The target is a GNAT-family acetyltransferase from Geosporobacter subterraneus, or possibly one domain of it: MVGIISYKVENDVLDMHRVAVHPLYFRRGIAEKLIHYIEEDNNRLTKAIVATGRGNKPAENLYLKNGYHKTKDLEIAKGVYITKFEKNLQHKACDEKRI

The starting binder is a nanobody, numbered sequentially along its chain rather than by an antibody scheme: QVQLVESGGGLVQAGGSLRLSCAVSGRTFSDYGFGWFRQAPGKEREFVAGIDWSGFDIYVADSAKGRFTISRDNAKNSVYLQMDSLKPEDTALYYCAAIRDDDGMFYYLIEKMDYWGQGTQVTVSS

Co-folded model of the target and the binder:
């Protein structure tokens, strides 16, 4: 198993619950490839959202690099915060072939 | 069954550092997320830091942010908590806990943990 992405679709939104890559495959772009794949498979939806622990810079940078922007911090338990990110998936009538 | 054994606690001067280890045995280490929790005398157990099965998702409580780092080593079936810039307020019994990481990130919730270690004492003197 190289990596997993868990998600659900609600109200035209792709909600990515877990993006995980096997440690042996770190720094090989696997997380980026998984995100890209699921975005393409769901490009009919309006947006994607994801969260990670506040201060988890590798994950935050991954999402920022891939077109996500920070929306807010949310306290999920006493003194424990997540940072939420989102990206607009809705595309215009333009060339969807991008390599 | 999963067994967790913490080590690395001790007495340290304020401003010092300690590294806690959690040796994990039993079922497959790679199926689990882990958390470090602590309990000071007369207080409720509280979350300190957590890490998912892959090591990609990491959470750190505000009280420990910038000072404590959680990590995991799948080759050694071990979870670590590096504690820097220790304060007397960090004095507590520190627990390692494991949760099956199926579909959700609940490794910050005490009631969701499947397995607990017996704890290792950390004492920070002023």
């Amino acid at each position: 198993m190289v990596g997993i992405i868990s998600y659900k679709v609600e109200n035209d939104v792709l909600d990515m619950h877990r993006v995980a890559v096997h440690p042996l495959y770190f720094r090989r772009g696997i997380a980026e490839k998984l995100i890209h794949y699921i975005e393409e498979d769901n490009n009919r939806l309006t947006k994607a959202i994801v969260a990670t622990g506040r201060g988890n810079k590798p994950a935050e940078n991954l999402y920022l690099k891939n077109g996500y922007h920070k929306t807010k911090d949310l306290e999920i338990a006493k003194g424990v915060y997540i940072t939420k990110f989102e990206k607009n998936l809705q595309h215009k009538a333009c060339d969807e072939k991008r390599i | 069954q999963v067994q967790l054994v913490e080590s690395g606690g001790g007495l340290v001067q304020a401003g010092g550092s300690l590294r806690l280890s959690c040796a994990v045995s039993g079922r497959t280490f790679s199926d689990y997320g882990f958390g470090w929790f602590r309990q000071a005398p007369g207080k409720e157990r509280e979350f300190v830091a957590g890490i998912d099965w892959s090591g990609f998702d990491i959470y750190v409580a505000d009280s420990a942010k910038g000072r404590f780092t959680i990590s995991r080593d799948n080759a050694k079936n071990s979870v670590y908590l590096q504690m820097d810039s220790l304060k007397p307020e960090d004095t507590a019994l520190y627990y390692c806990a494991a949760i099956r990481d199926d579909d959700g990130m609940f490794y910050y919730l005490i009631e969701k943990m499947d397995y607990w270690g017996q704890g290792t004492q950390v004492t920070v003197s002023s």

The site is built mainly from the target's strands. One side offers I4, the charged or polar H17 and R18, and the stretch from V19 to F26. The other offers I76, V80 and I82, along with loop residues G53, R54 and N56. The nanobody meets it with CDR2, CDR3 and part of its framework. Every structure and binding effect we discuss is computed, not measured. Each round alters the incumbent, our best design so far.

We begin with F56N in CDR2 and D103E in CDR3. The binder's F56 lies against target V19, A59 and L62, with a backbone hydrogen bond to target N56, while D103 only grazes target R18. The predicted call on F56N with D103E: worse. The variant has no reliable pose. Putting an amide in a hydrophobic spot is a plausible cause, but we cannot separate the two changes.

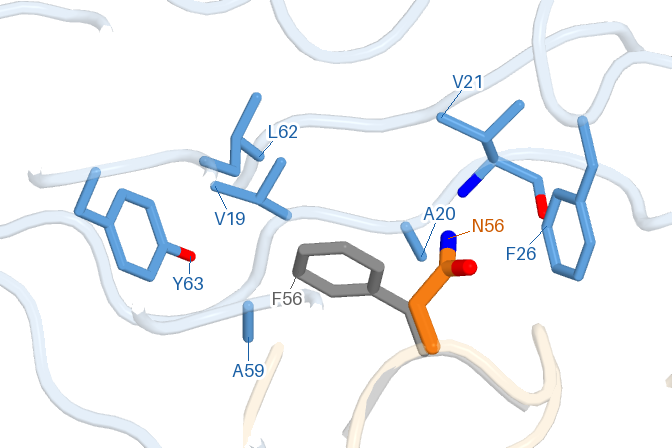
F56N overlaid on the earlier pose near target V19, A59 and L62, with the old side chain gray, the new one orange and target residues blue. The close-ups each come from a single predicted structure, whose polar contacts are dashed; the text follows the consensus of the predictions, so the two can differ.

Round two tries D103T alone, replacing that aspartate at the edge of target R18. With D103T, the modelled complex seems just as tightly bound. Threonine makes the same glancing contact, so the negative charge here probably contributes little. The starting design remains the incumbent.

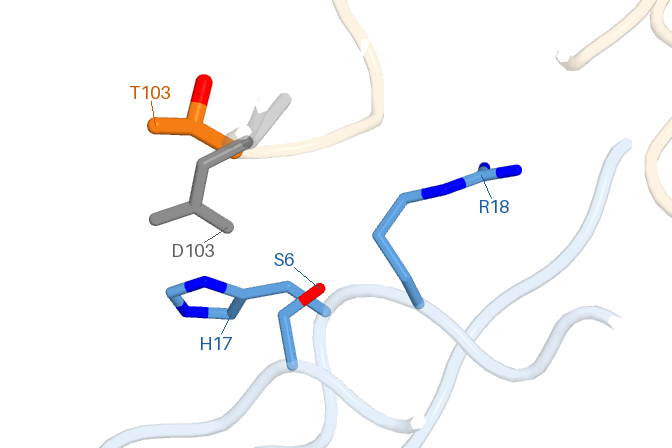
D103T beside target S6, H17 and R18.

Next is Y108R in CDR3, where the tyrosine rests on target I76 and A77. Introduced into the binder, Y108R improves the predicted affinity, and we keep it. The arginine itself finds no lasting partner. Instead, the binder's Y107 settles onto target I76 and I82, its W53 gains target R18, and its Y59 lets go of I76. The benefit may come from a neighbor taking over the hydrophobic patch.

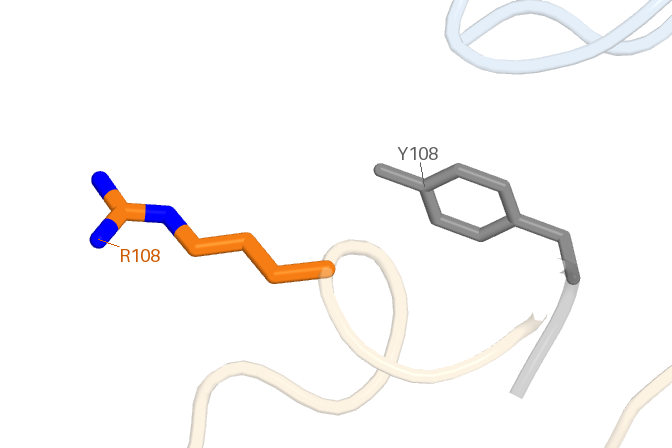
Y108R, with the old binder overlaid on the new pose and no target residue close enough to draw.

Round four pairs F56L with F106N. The binder's F56 touches target A59 and L62 and bonds to target N56 through the backbone, while F106, in CDR3, has no consistent contact. The computed verdict: far worse. No dependable pose emerges. Leucine may fit poorly, or F106 may support the loop's shape, and this round cannot tell us which.

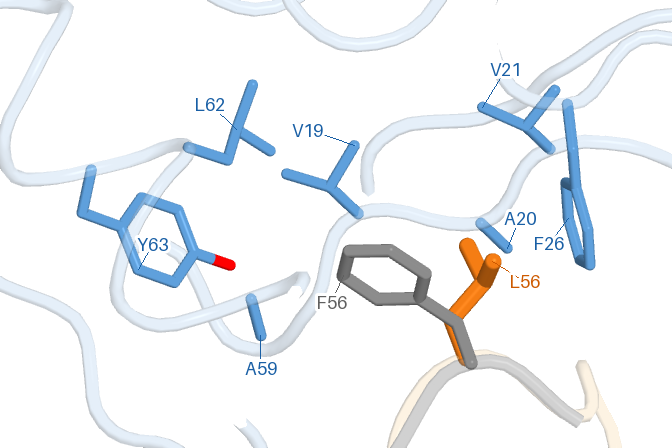
F56L overlaid on the earlier pose, among target V19, F26, A59 and L62.

Now take Y59W in CDR2, where the tyrosine sits against target G53 and I82. With Y59W, the complex is predicted to be more loosely bound. Its pose is uncertain, so we can only infer that this spot suits tyrosine's size or hydroxyl better than the larger indole.

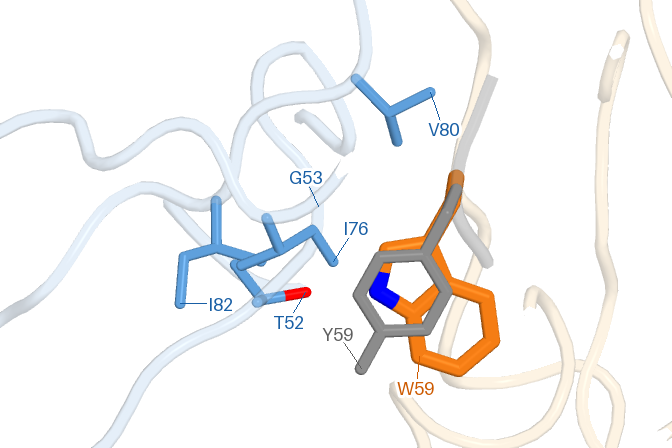
Y59W near target G53, I76 and I82.

Round six is G104F, at a CDR3 glycine that brushes target S6, H17 and R18. The expected affinity is severely compromised, and the variant cannot be placed with confidence. A bulky hydrophobic ring is probably a poor match for these polar surroundings.

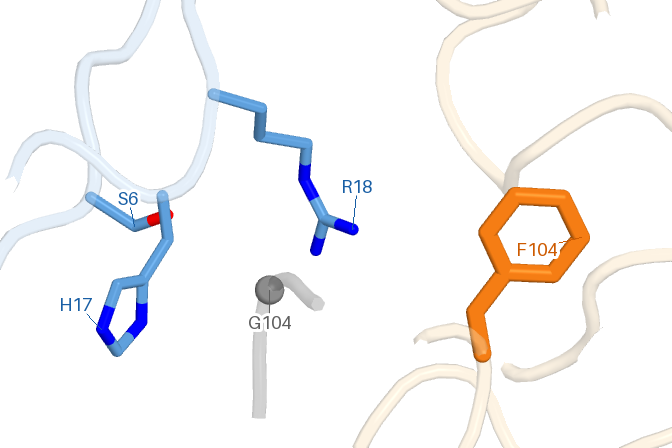
G104F overlaid on the earlier pose beside target S6, H17 and R18.

Then come I58V in CDR2 and D103F in CDR3. The binder's I58 skims target G53 and N56, and D103 now has no regular partner. The predicted call on the pair: better, and both go forward. V58 remains peripheral, while F103 leans on target I4 and makes a backbone hydrogen bond to target S6. Elsewhere, the binder's D57 gains a salt bridge to R18 and its F56 reaches P58, while W53 loses R18 and S54 loses A20. The ring's new hydrophobic contact is an appealing explanation, though neither change is tested alone.

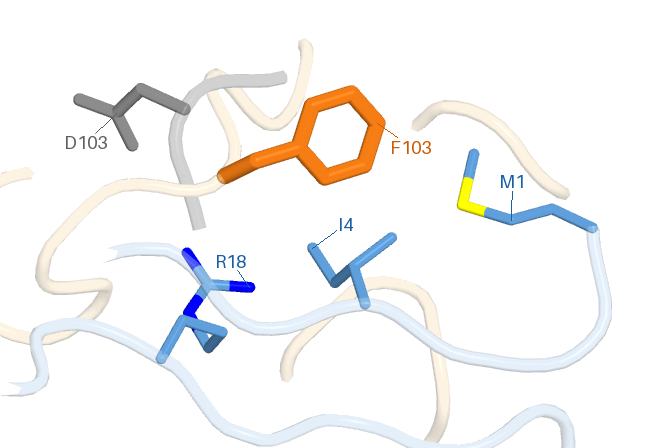
D103F near target M1, I4 and R18, with the old binder overlaid on the new pose.

Round eight makes F56M. At this point the phenylalanine touches target P58, A59 and L62 and retains its backbone bond to target N56. With F56M, the modelled complex seems more tightly bound, giving us a new incumbent. Methionine keeps the backbone bond but turns to target A20, V21 and F26. Its flexible, unbranched chain may reach a hydrophobic recess that the rigid ring fills less well.

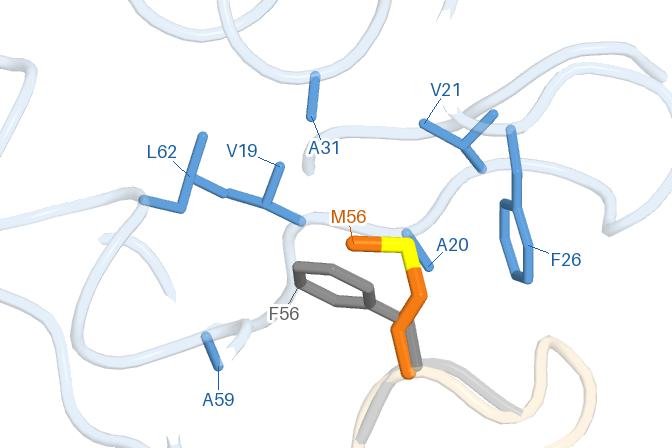
F56M among target A20, V21, F26, A59 and L62.

We next combine D52F and M56L, both in CDR2. The binder's D52 forms a salt bridge with target R18, and M56 holds the contacts just described. Together, these changes sharply reduce the predicted affinity. F52 hardly meets R18, and L56 has no stable contact. The binder's D57 also stops resting against R18 and its Y59 leaves target I82, although F106 picks up I82. Losing either the charge pair or the methionine's fit could account for the drop.

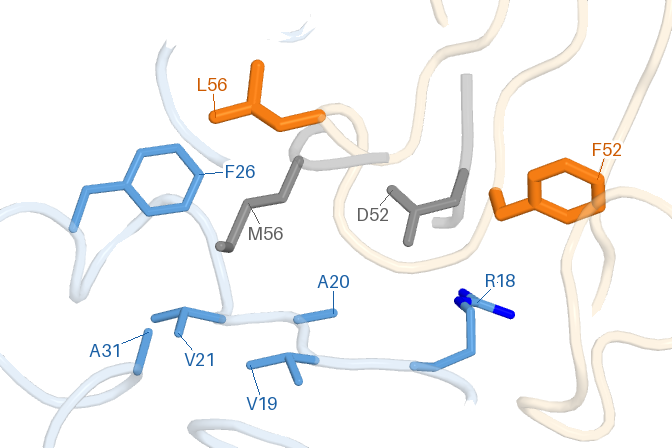
M56L and D52F near target R18, A20, V21 and F26.

Round ten is W53L. This CDR2 tryptophan spreads across target M1, I4, A20 and H22. The computed call on W53L: worse. Leucine gives up those contacts and merely brushes target R18, suggesting that it takes a broad side chain to span this surface.

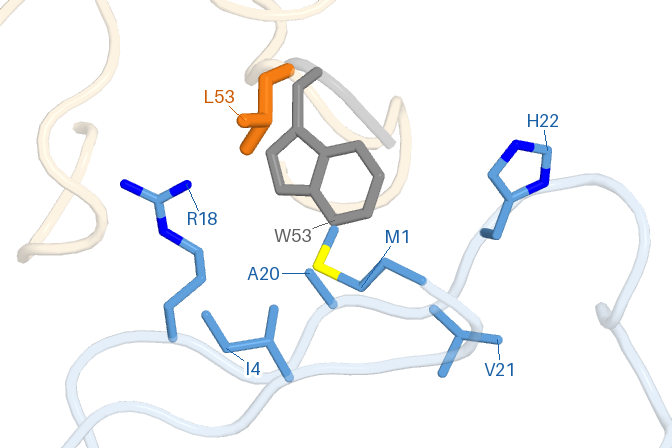
W53L with target M1, I4, R18, A20 and H22.

Back in CDR3, Y107M replaces the tyrosine lying on target I76 and I82. With Y107M, the complex is predicted to be much more loosely bound. Methionine touches the same isoleucines, so the contacts do not explain the loss. Tyrosine's flat shape or hydroxyl may matter.

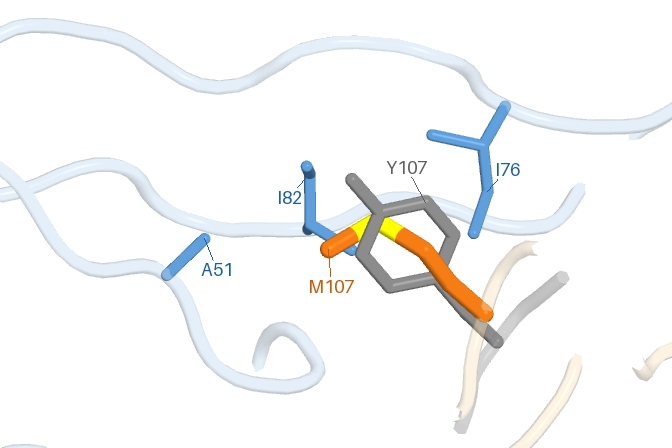
Y107M beside target A51, I76 and I82.

Round twelve makes S54T in CDR2, where the serine lightly touches target A20, V21, P23 and F26. Introduced into the binder, S54T greatly weakens the expected affinity. Yet threonine sits more closely against A20, V21 and F26, so added contact is no guarantee of a gain. Perhaps its methyl crowds the binder's M56, which uses the same patch.

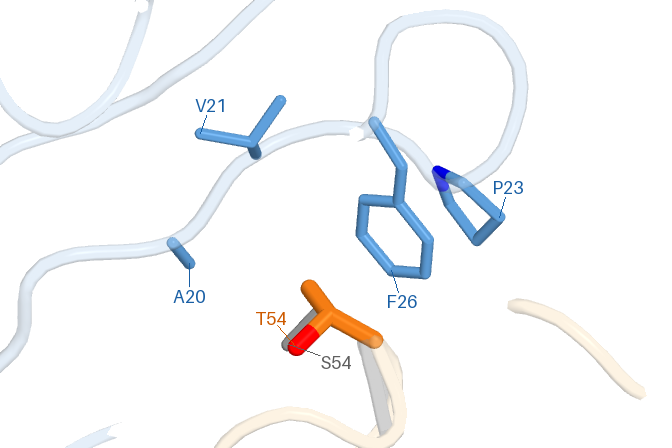
S54T near target A20, V21, P23 and F26.

Now we take Y59R and Y107H together. The binder's Y59 meets target G53 and I82, and its Y107 meets target I76 and I82. The predicted verdict: far worse, with no trustworthy pose. We cannot divide the blame, but more polar side chains plausibly cover isoleucines poorly, and both tyrosines have also resisted replacement singly.

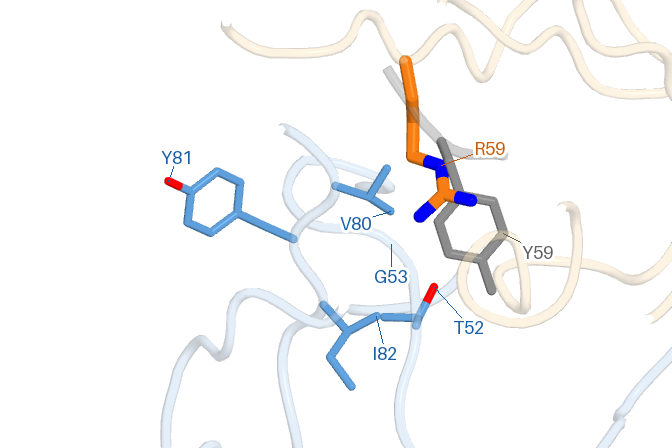
Y59R near target G53, V80 and I82.

Round fourteen pairs D52S with F106G. The binder's D52 makes its salt bridge to target R18, which F106 only skims. With both changes, the modelled complex seems far more loosely bound, and its pose is unresolved. Removing the charge may be costly, as may loosening CDR3 with a glycine. Neither position is ever changed alone.

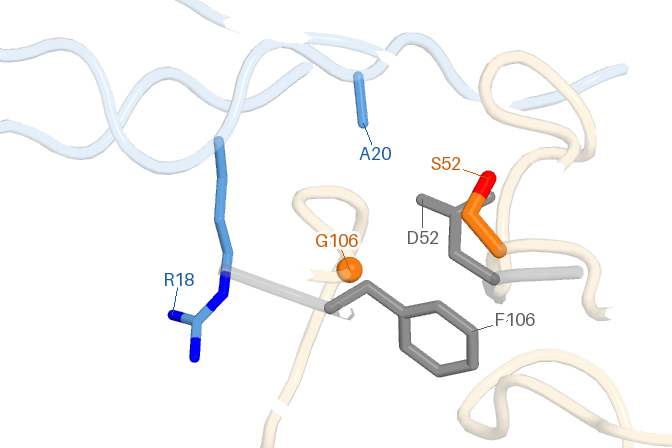
D52S and F106G near target R18 and A20.

Next is G104D, at the CDR3 glycine that now makes a backbone hydrogen bond to target R18. Introduced into the binder, G104D improves the predicted affinity, and it joins the incumbent. Aspartate preserves that bond and adds a hydrogen bond to target H17. Set beside the earlier phenylalanine, this suggests room for a short polar side chain, and a negative charge may be welcome near the arginine.

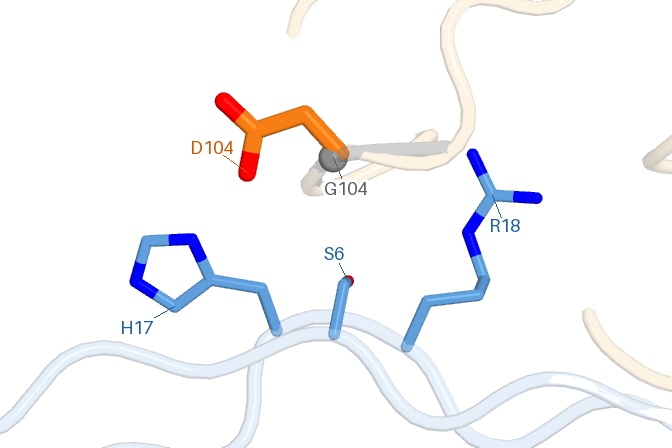
G104D beside target S6, H17 and R18.

Round sixteen moves one residue along to M105D, where the methionine rests against target H17. The computed call on M105D: worse. Aspartate stays in contact and even hydrogen-bonds to H17, so the contacts alone do not account for this. Another acid beside the binder's D104 may bring repulsion, or cost more to take out of water than the bond repays.

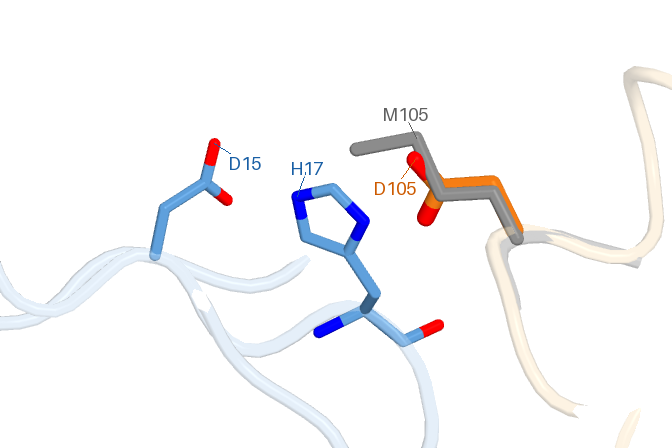
M105D near target D15 and H17.

The best design overall carries F56M, I58V, D103F, G104D and Y108R. It is predicted to bind far better than the start, with a confidently modelled interface: QVQLVESGGGLVQAGGSLRLSCAVSGRTFSDYGFGWFRQAPGKEREFVAGIDWSGMDVYVADSAKGRFTISRDNAKNSVYLQMDSLKPEDTALYYCAAIRDDFDMFYRLIEKMDYWGQGTQVTVSS

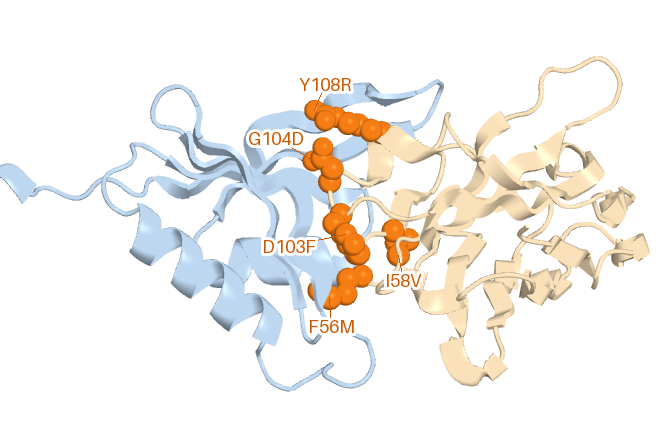
The final complex, with the target pale blue, the binder pale orange and side chains that differ from the start as orange spheres.

So what does this target want from a binder? The predictions favor acidic partners around its R18 and H17: the binder's D52, D57 and D101 form salt bridges with the arginine, and D104 hydrogen-bonds to the histidine. Next door, position 105 does better as methionine than as another aspartate.

On the hydrophobic surfaces, they favor shape as much as greasiness. That means a broad W53 over target M1, A20 and H22, a flexible M56 against target A20, V21 and F26, and a small S54 alongside. Tyrosines at 59 and 107 cover target I82 and its surroundings, with arginine preferred to tyrosine at 108. F103 against target M1 and I4 looks useful, though its credit is shared with V58. In the framework, F47 meets target V80 and D62 pairs with target R54, both untested here.

The changes the predictions warn against are a bulky ring at 104, threonine at 54, a smaller side chain at 53, and replacing either interface tyrosine. Leucine at 56 and the loss of D52 or F106 also call for caution, although that evidence comes only from paired changes.